# Designing a minibinder for a bacterial CMP/dCMP-type deaminase

The target is a bacterial CMP/dCMP-type deaminase domain-containing protein.

Target sequence: MATDQDRTLMKEAIRLMREAGVVNKSGGPFGAVIAKDGKVVSASGNSVVRDLDPSAHAEVNAIRAACKALGTWDLTGCVMYTSCECCPMCYATAYWAGIRKVFYAAAWSDYSDLFSDQEINEDMQKSRDEREIQLTQILQDEACSVWKEFRLLPDGARY

Starting binder sequence: DDYEMGSSMVEAYFESFGNSEEKQKALYEHAKEEAEEAKAEGNENAYKFYSGMKDYVYEEYLNQ

Structure prediction before any mutation:
Amino acid sequence: MATDQDRTLMKEAIRLMREAGVVNKSGGPFGAVIAKDGKVVSASGNSVVRDLDPSAHAEVNAIRAACKALGTWDLTGCVMYTSCECCPMCYATAYWAGIRKVFYAAAWSDYSDLFSDQEINEDMQKSRDEREIQLTQILQDEACSVWKEFRLLPDGARY
Amino acid sequence: DDYEMGSSMVEAYFESFGNSEEKQKALYEHAKEEAEEAKAEGNENAYKFYSGMKDYVYEEYLNQ
């Protein structure tokens, strides 16, 4: 159940949405705020156009900034307020960061005529050989040798 | 609390958007207007949030 604090933070995410897409035109109209333990830890807008970065969605920018502010890649316990329903990339990024509570305002149907996730969602459900991005495997043995070496490391990264 | 949450919004916002004098004044005026509206509506949570934002920008940036 959303609290009054949640609504205020979403209102701010929507202000960032307007700032990004209407005022500054740094990208599409998308904004995001991340909070933890009674504090805002990041606030971002879409900057795809400004940064020439197709991954610079509001949620990705906010997650990167929150990790930097908190000194960790683990955002467990954080809540994200995003102006618009997450695309698959933003969902996966939040998932990997440990975020499990997300509020959104506009749904895909409210803006899918301008920005749509339908094509990537449908493509990912196809078998590998039918997808638009064709993956060709090469040098498998060499890559697997690196995995053998990594498995032997007592201090290899896990996350 | 809502006041501390509002205060923390300022540096989070400036990290992403910069803190030029123009942005400092705009954020201050935004927070002031929202606090006044929240007070008029009896929305105590929003009033505290925007007051925290307003006071922080003033004390840390505009009050020299």

All structures and binding effects described here come from computation, not measurement.

## The target's strand and neighboring helix

What does S8E/L27Y do to the starting binder? Its Ser8, in helix 1, rests against target Lys39 and hydrogen-bonds to the backbone of Val40 in a target strand. Its Leu27, in helix 2, only grazes target Arg15.

Result: The pair is predicted to weaken binding sharply. Glu8 keeps the serine's contacts, and Tyr27 meets Arg15 and hydrogen-bonds to target Glu12, but binder Glu4 loses its salt bridge to Lys39. The longer glutamate may crowd this spot, although either mutation could be responsible.

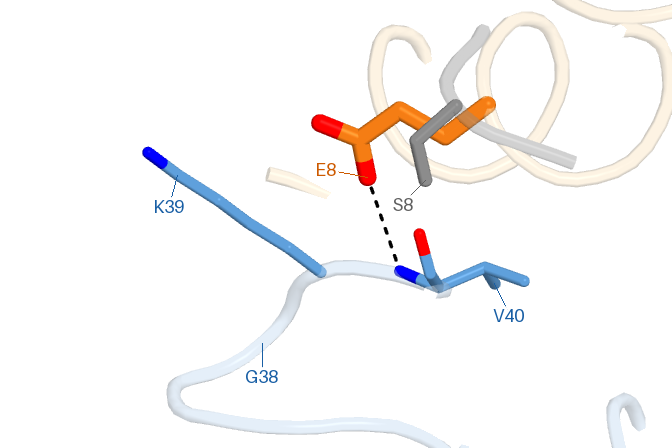
S8E beside target Gly38, Lys39 and Val40, with the old side chain gray, the new one orange and target residues blue. Throughout, dashed lines are the polar contacts of just the one model drawn; the text follows the consensus of the predictions, so the two can differ.

How does L27R/H30G fare? Both sit in binder helix 2, where Leu27 skims target Arg15, while His30 lies against Arg15 and hydrogen-bonds to it and to target Glu12.

Result: Predicted binding is essentially unchanged, so the parent sequence, the best design so far, stays. Gly30 has no lasting contact, but Arg27 forms a salt bridge with Glu12, and binder Glu34 forms one with Arg15. These may compensate for the missing histidine.

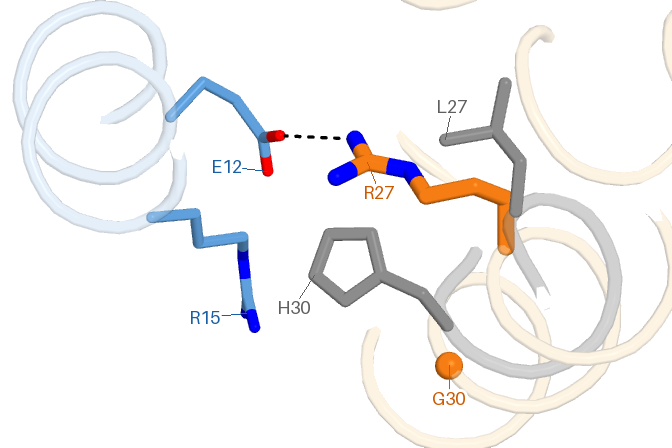
H30G and L27R with target Glu12 and Arg15.

## The middle of helix 1

What happens with A12G, which removes the methyl group that binder Ala12 sets against target Ser42?

Result: This mutation is expected to reduce affinity greatly. Gly12 just brushes target Ala43, and binder Ser16 and Phe17 both lose touch with target Ser44 while finding other partners. Glycine probably leaves a gap and makes the helix more flexible.

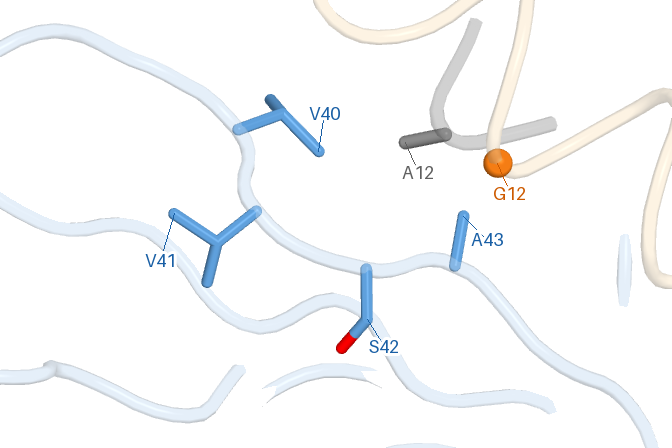
A12G facing target Val40, Val41, Ser42 and Ala43.

What about Y13F? Binder Tyr13 lies against Leu16 and Glu19 on the target helix and hydrogen-bonds to Glu19.

Result: Y13F is predicted to diminish binding. Phe13 still touches Leu16 but loses Glu19 entirely. Since only the hydroxyl differs, its hydrogen bond likely matters.

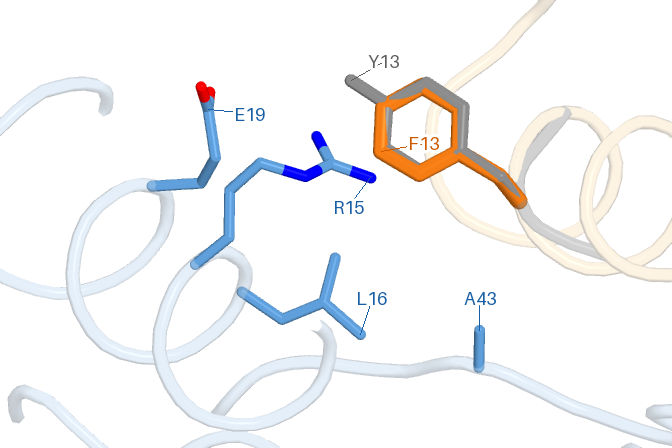
Y13F near target Arg15, Leu16, Glu19 and Ala43.

## The start of helix 3

Does A46V change anything? Binder Ala46 is only just within reach of target Thr8.

Result: The model shows about the same affinity, and the mutation is not kept. Val46 makes equally faint contact, suggesting that this position offers little to a slightly larger side chain.

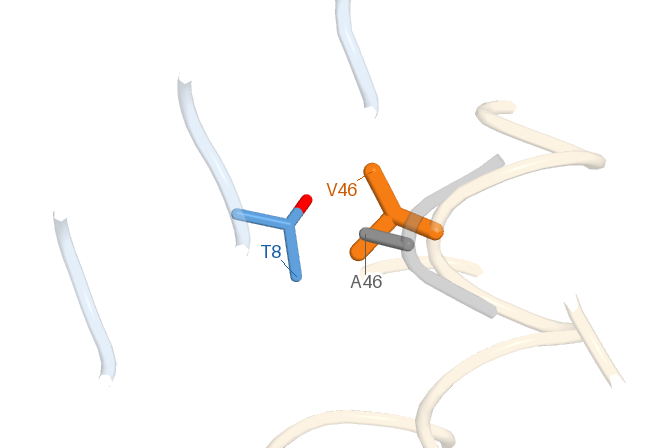
A46V next to target Thr8.

Next door, what does N45T do? Binder Asn45 touches target Asp4 and hydrogen-bonds to it.

Result: N45T is expected to enhance affinity, and it joins the parent sequence. Thr45 gives up the hydrogen bond but nestles against both Asp4 and target Gln5. A compact, branched side chain may be worth more here than an exposed hydrogen bond that competes with water.

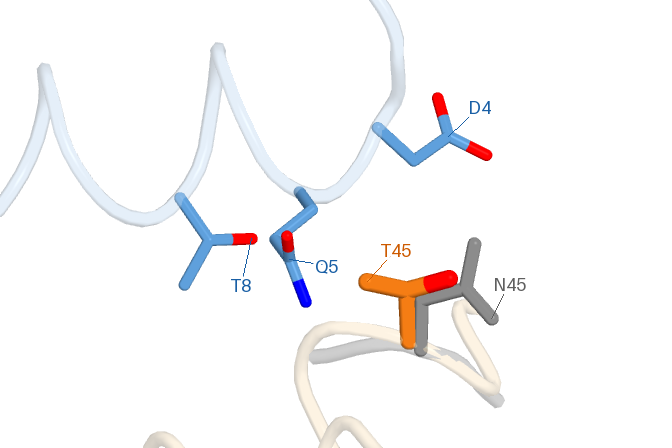
N45T with target Asp4, Gln5 and Thr8.

## Polar positions in helices 1 and 2

What is the effect of D2N/K23N? Binder Asp2 hydrogen-bonds to target Gln5, and binder Lys23, in helix 2, forms a salt bridge with target Glu19.

Result: Computed binding hardly moves, and the parent sequence stands. Asn2 preserves the hydrogen bond, while Asn23 loses steady contact with the target. Neither charge appears essential.

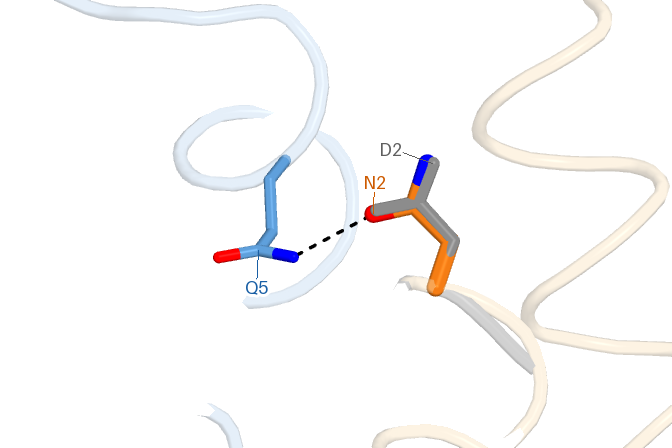
D2N beside target Gln5.

How does the complex respond to E15D? Binder Glu15, in helix 1, has no persistent target contact.

Result: Its predicted stability stays level, so Glu15 remains. Asp15 also stays clear of the target, which probably explains why shortening the side chain matters so little.

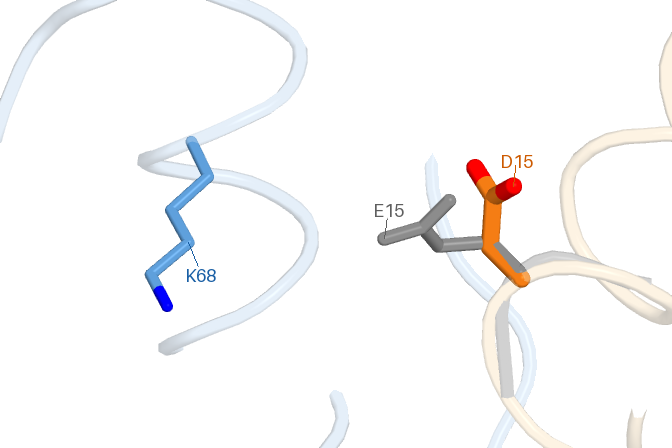
E15D with target Lys68.

What follows from E4Q/S8A? In the current parent sequence, binder Glu4 only skims target Gly38, while Ser8 touches target Lys39 and hydrogen-bonds to the Val40 backbone.

Result: This step is predicted to destabilize the complex severely. Gln4 makes no steady contact, Ala8 scarcely reaches Val40, and binder Tyr13 loses target Glu19. The missing serine hydroxyl is a plausible cause, since it anchors the helix to the strand, but the loss of Glu4's charge cannot be excluded.

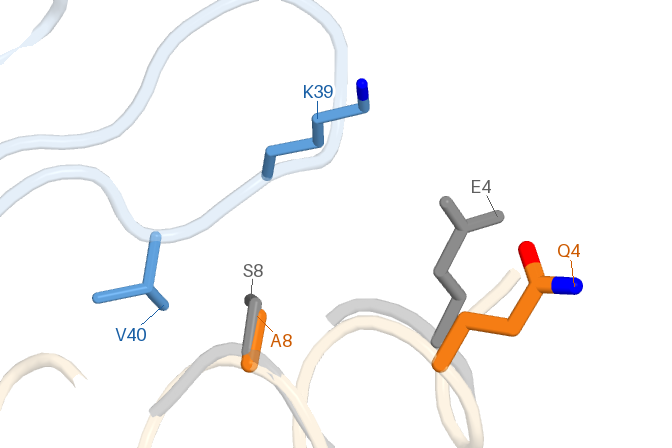
S8A and E4Q near target Lys39 and Val40.

## The face spanning target Glu12, Arg15 and Val40

What comes of M9Y/L27E? Binder Met9 lies between Glu12 on the target helix and Val40 and Ala43 on the strand. Binder Leu27 has only a glancing contact with target Arg15.

Result: Together they are predicted to strengthen binding, and both enter the parent sequence alongside N45T. Tyr9 retains the methionine's packing and adds hydrogen bonds to Glu12 and Arg15. Glu27 forms a salt bridge with Arg15, though it sits near the like-charged target Glu19, which loses its bridge to binder Lys23. Both new residues seem suited to this charged patch, and the step cannot divide the credit.

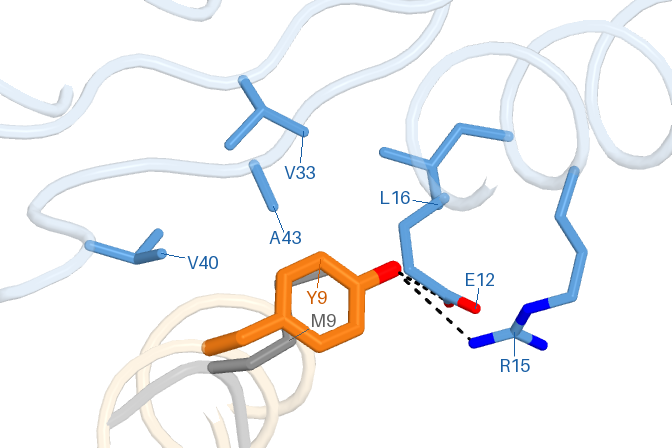
M9Y among target Glu12, Arg15, Leu16, Val33, Val40 and Ala43.

How does A12F/A46P turn out? Binder Ala12 sits against target Ser42, and binder Ala46 lightly touches target Thr8.

Result: Affinity is expected to fall steeply. Phe12 spreads across target Val40 to Ala43 and reaches Ala69, while Pro46 stays marginal. However, binder Met5 loses target Ala35 and Val40, and binder Ser8 loses Lys39. The ring may wedge helix 1 out of position, though the proline could also contribute.

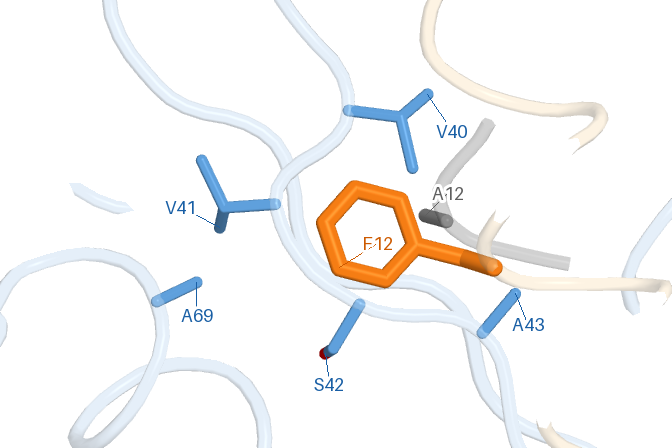
A12F against target Val40, Val41, Ser42, Ala43 and Ala69.

What does M5L/H30Y bring? Binder Met5 is surrounded by target Gln5, Leu9, Ala35 and Gly38 to Val40. Binder His30 touches and hydrogen-bonds to target Glu12 and Arg15.

Result: Little difference in binding is predicted, and neither mutation is kept. Leu5 holds the same neighbors except Ala35, and Tyr30 keeps all but the hydrogen bond to Arg15. Each seems an adequate substitute.

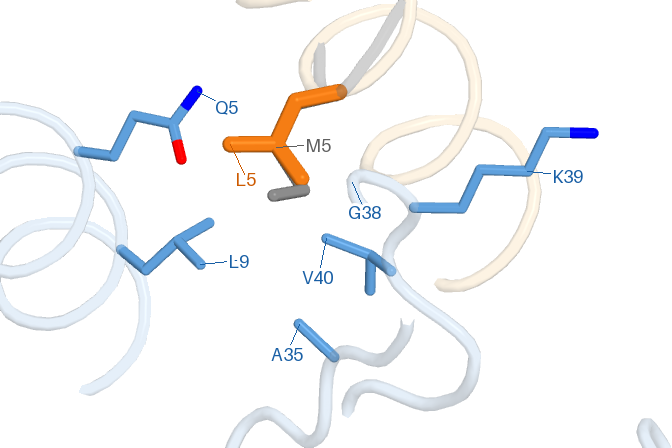
M5L surrounded by target Gln5, Leu9, Ala35 and Gly38 to Val40.

And M5L/K54R? Binder Met5 occupies the pocket just described, whereas binder Lys54, in helix 3, has no stable target contact.

Result: Modelled affinity stays close to that of the parent sequence, which is retained. Leu5 again misses Ala35, Arg54 stays off the target, and binder Glu4 loses a salt bridge to target Lys39. The pocket apparently accepts either hydrophobic side chain.

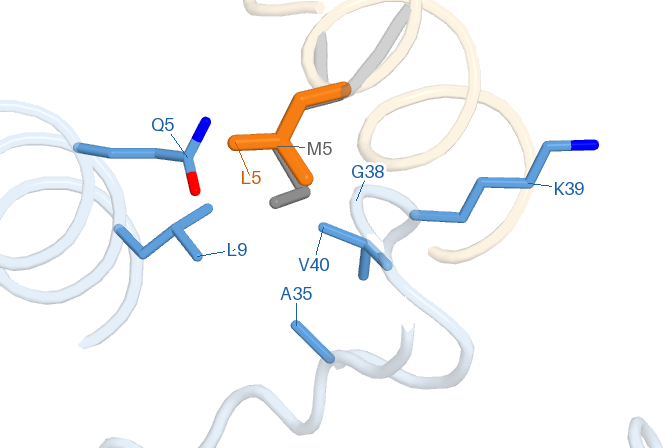
M5L with target Gln5, Leu9, Ala35, Gly38, Lys39 and Val40.

What happens with E27Y alone? Binder Glu27 pairs with target Arg15 while lying close to target Glu19.

Result: The change is predicted to weaken binding. Tyr27 leans on Arg15 and hydrogen-bonds to Glu19, but the salt bridge is gone, as is the hydrogen bond from binder Tyr9 to target Glu12. Those interactions seem to outweigh any relief from charge repulsion. Tyr27 may also have contributed to the predicted loss with S8E/L27Y.

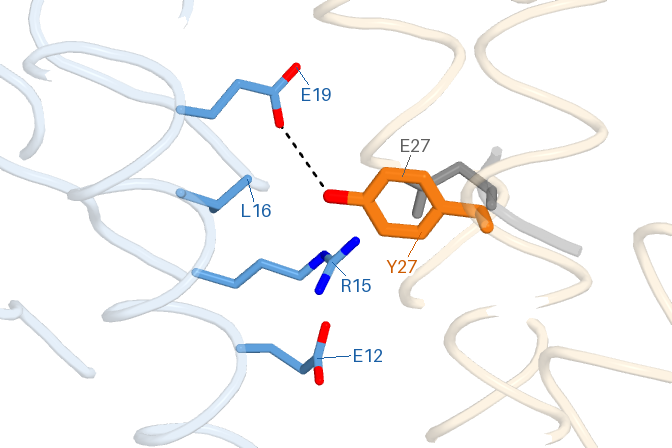
E27Y near target Glu12, Arg15, Leu16 and Glu19.

How about A12F/F49L? Binder Ala12 touches target Ser42, and binder Phe49, in helix 3, covers target Thr8, Leu9 and Glu12.

Result: The combination is predicted to diminish binding drastically. Phe12 again extends along the strand, while Leu49 reaches only Thr8. The smaller leucine may leave a gap, and neither mutation is tested alone. Still, both steps with Phe12 bring large predicted losses, suggesting that its extra contacts come with a poor fit.

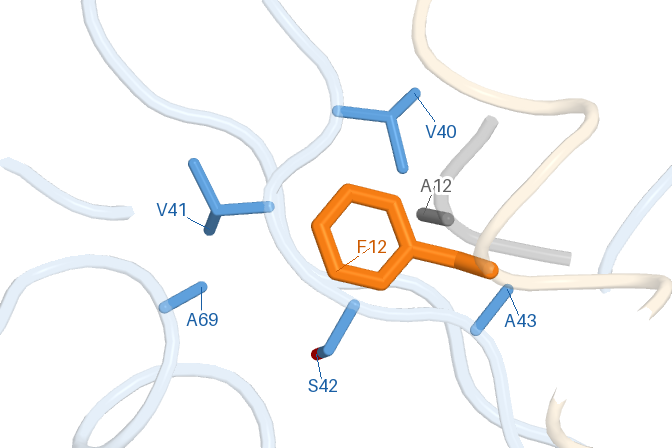
A12F alongside target Val40 to Ala43 and Ala69.

What does Y9R do? Binder Tyr9 hydrogen-bonds to target Glu12 and Arg15 and lies against Glu12, Val40 and Ala43.

Result: Y9R is expected to reduce affinity dramatically. Arg9 gains a salt bridge with Glu12 and still touches Val40, but it loses Ala43 and brings a positive charge close to Arg15. This partly nonpolar site, flanked by opposite charges, probably prefers a neutral residue such as methionine or tyrosine.

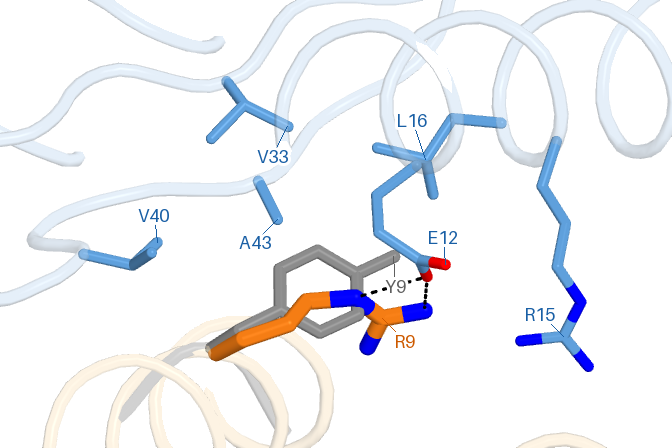
Y9R among target Glu12, Arg15, Leu16, Val33, Val40 and Ala43.

## What this target wants from a binder

The best design carries M9Y/L27E/N45T. It is predicted to bind more strongly than the starting binder, with a confidently modelled interface.

Final binder sequence: DDYEMGSSYVEAYFESFGNSEEKQKAEYEHAKEEAEEAKAEGNETAYKFYSGMKDYVYEEYLNQ

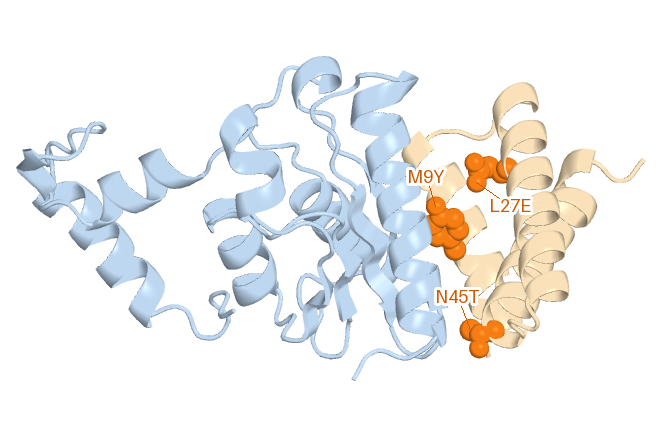
The final complex, with the target pale blue, the binder pale orange and the side chains that differ from the start as orange spheres.

Along the target strand, the predictions favor a close fit from binder helix 1. That means methionine or leucine at position 5, alanine at 12 against target Ser42, and probably serine at 8 to hydrogen-bond with the target's Val40 backbone.

Against the target helix, they favor binder side chains that combine packing with polar contacts: Tyr9 reaching Glu12 and Arg15, and Tyr13 reaching Glu19. Binder Glu27 complements Arg15, and Thr45 fits against target Asp4 and Gln5. Binder Phe49 and Tyr50 cover target Thr8 and Glu12, though neither is tested alone. Binder positions 2, 15, 23, 30 and 54 appear tolerant of the changes tried, as does 46 of valine.

The predictions argue against glycine and probably bulky rings at binder position 12, arginine at 9, phenylalanine at 13 and tyrosine at 27. They also counsel caution in replacing Ser8 or shrinking Phe49.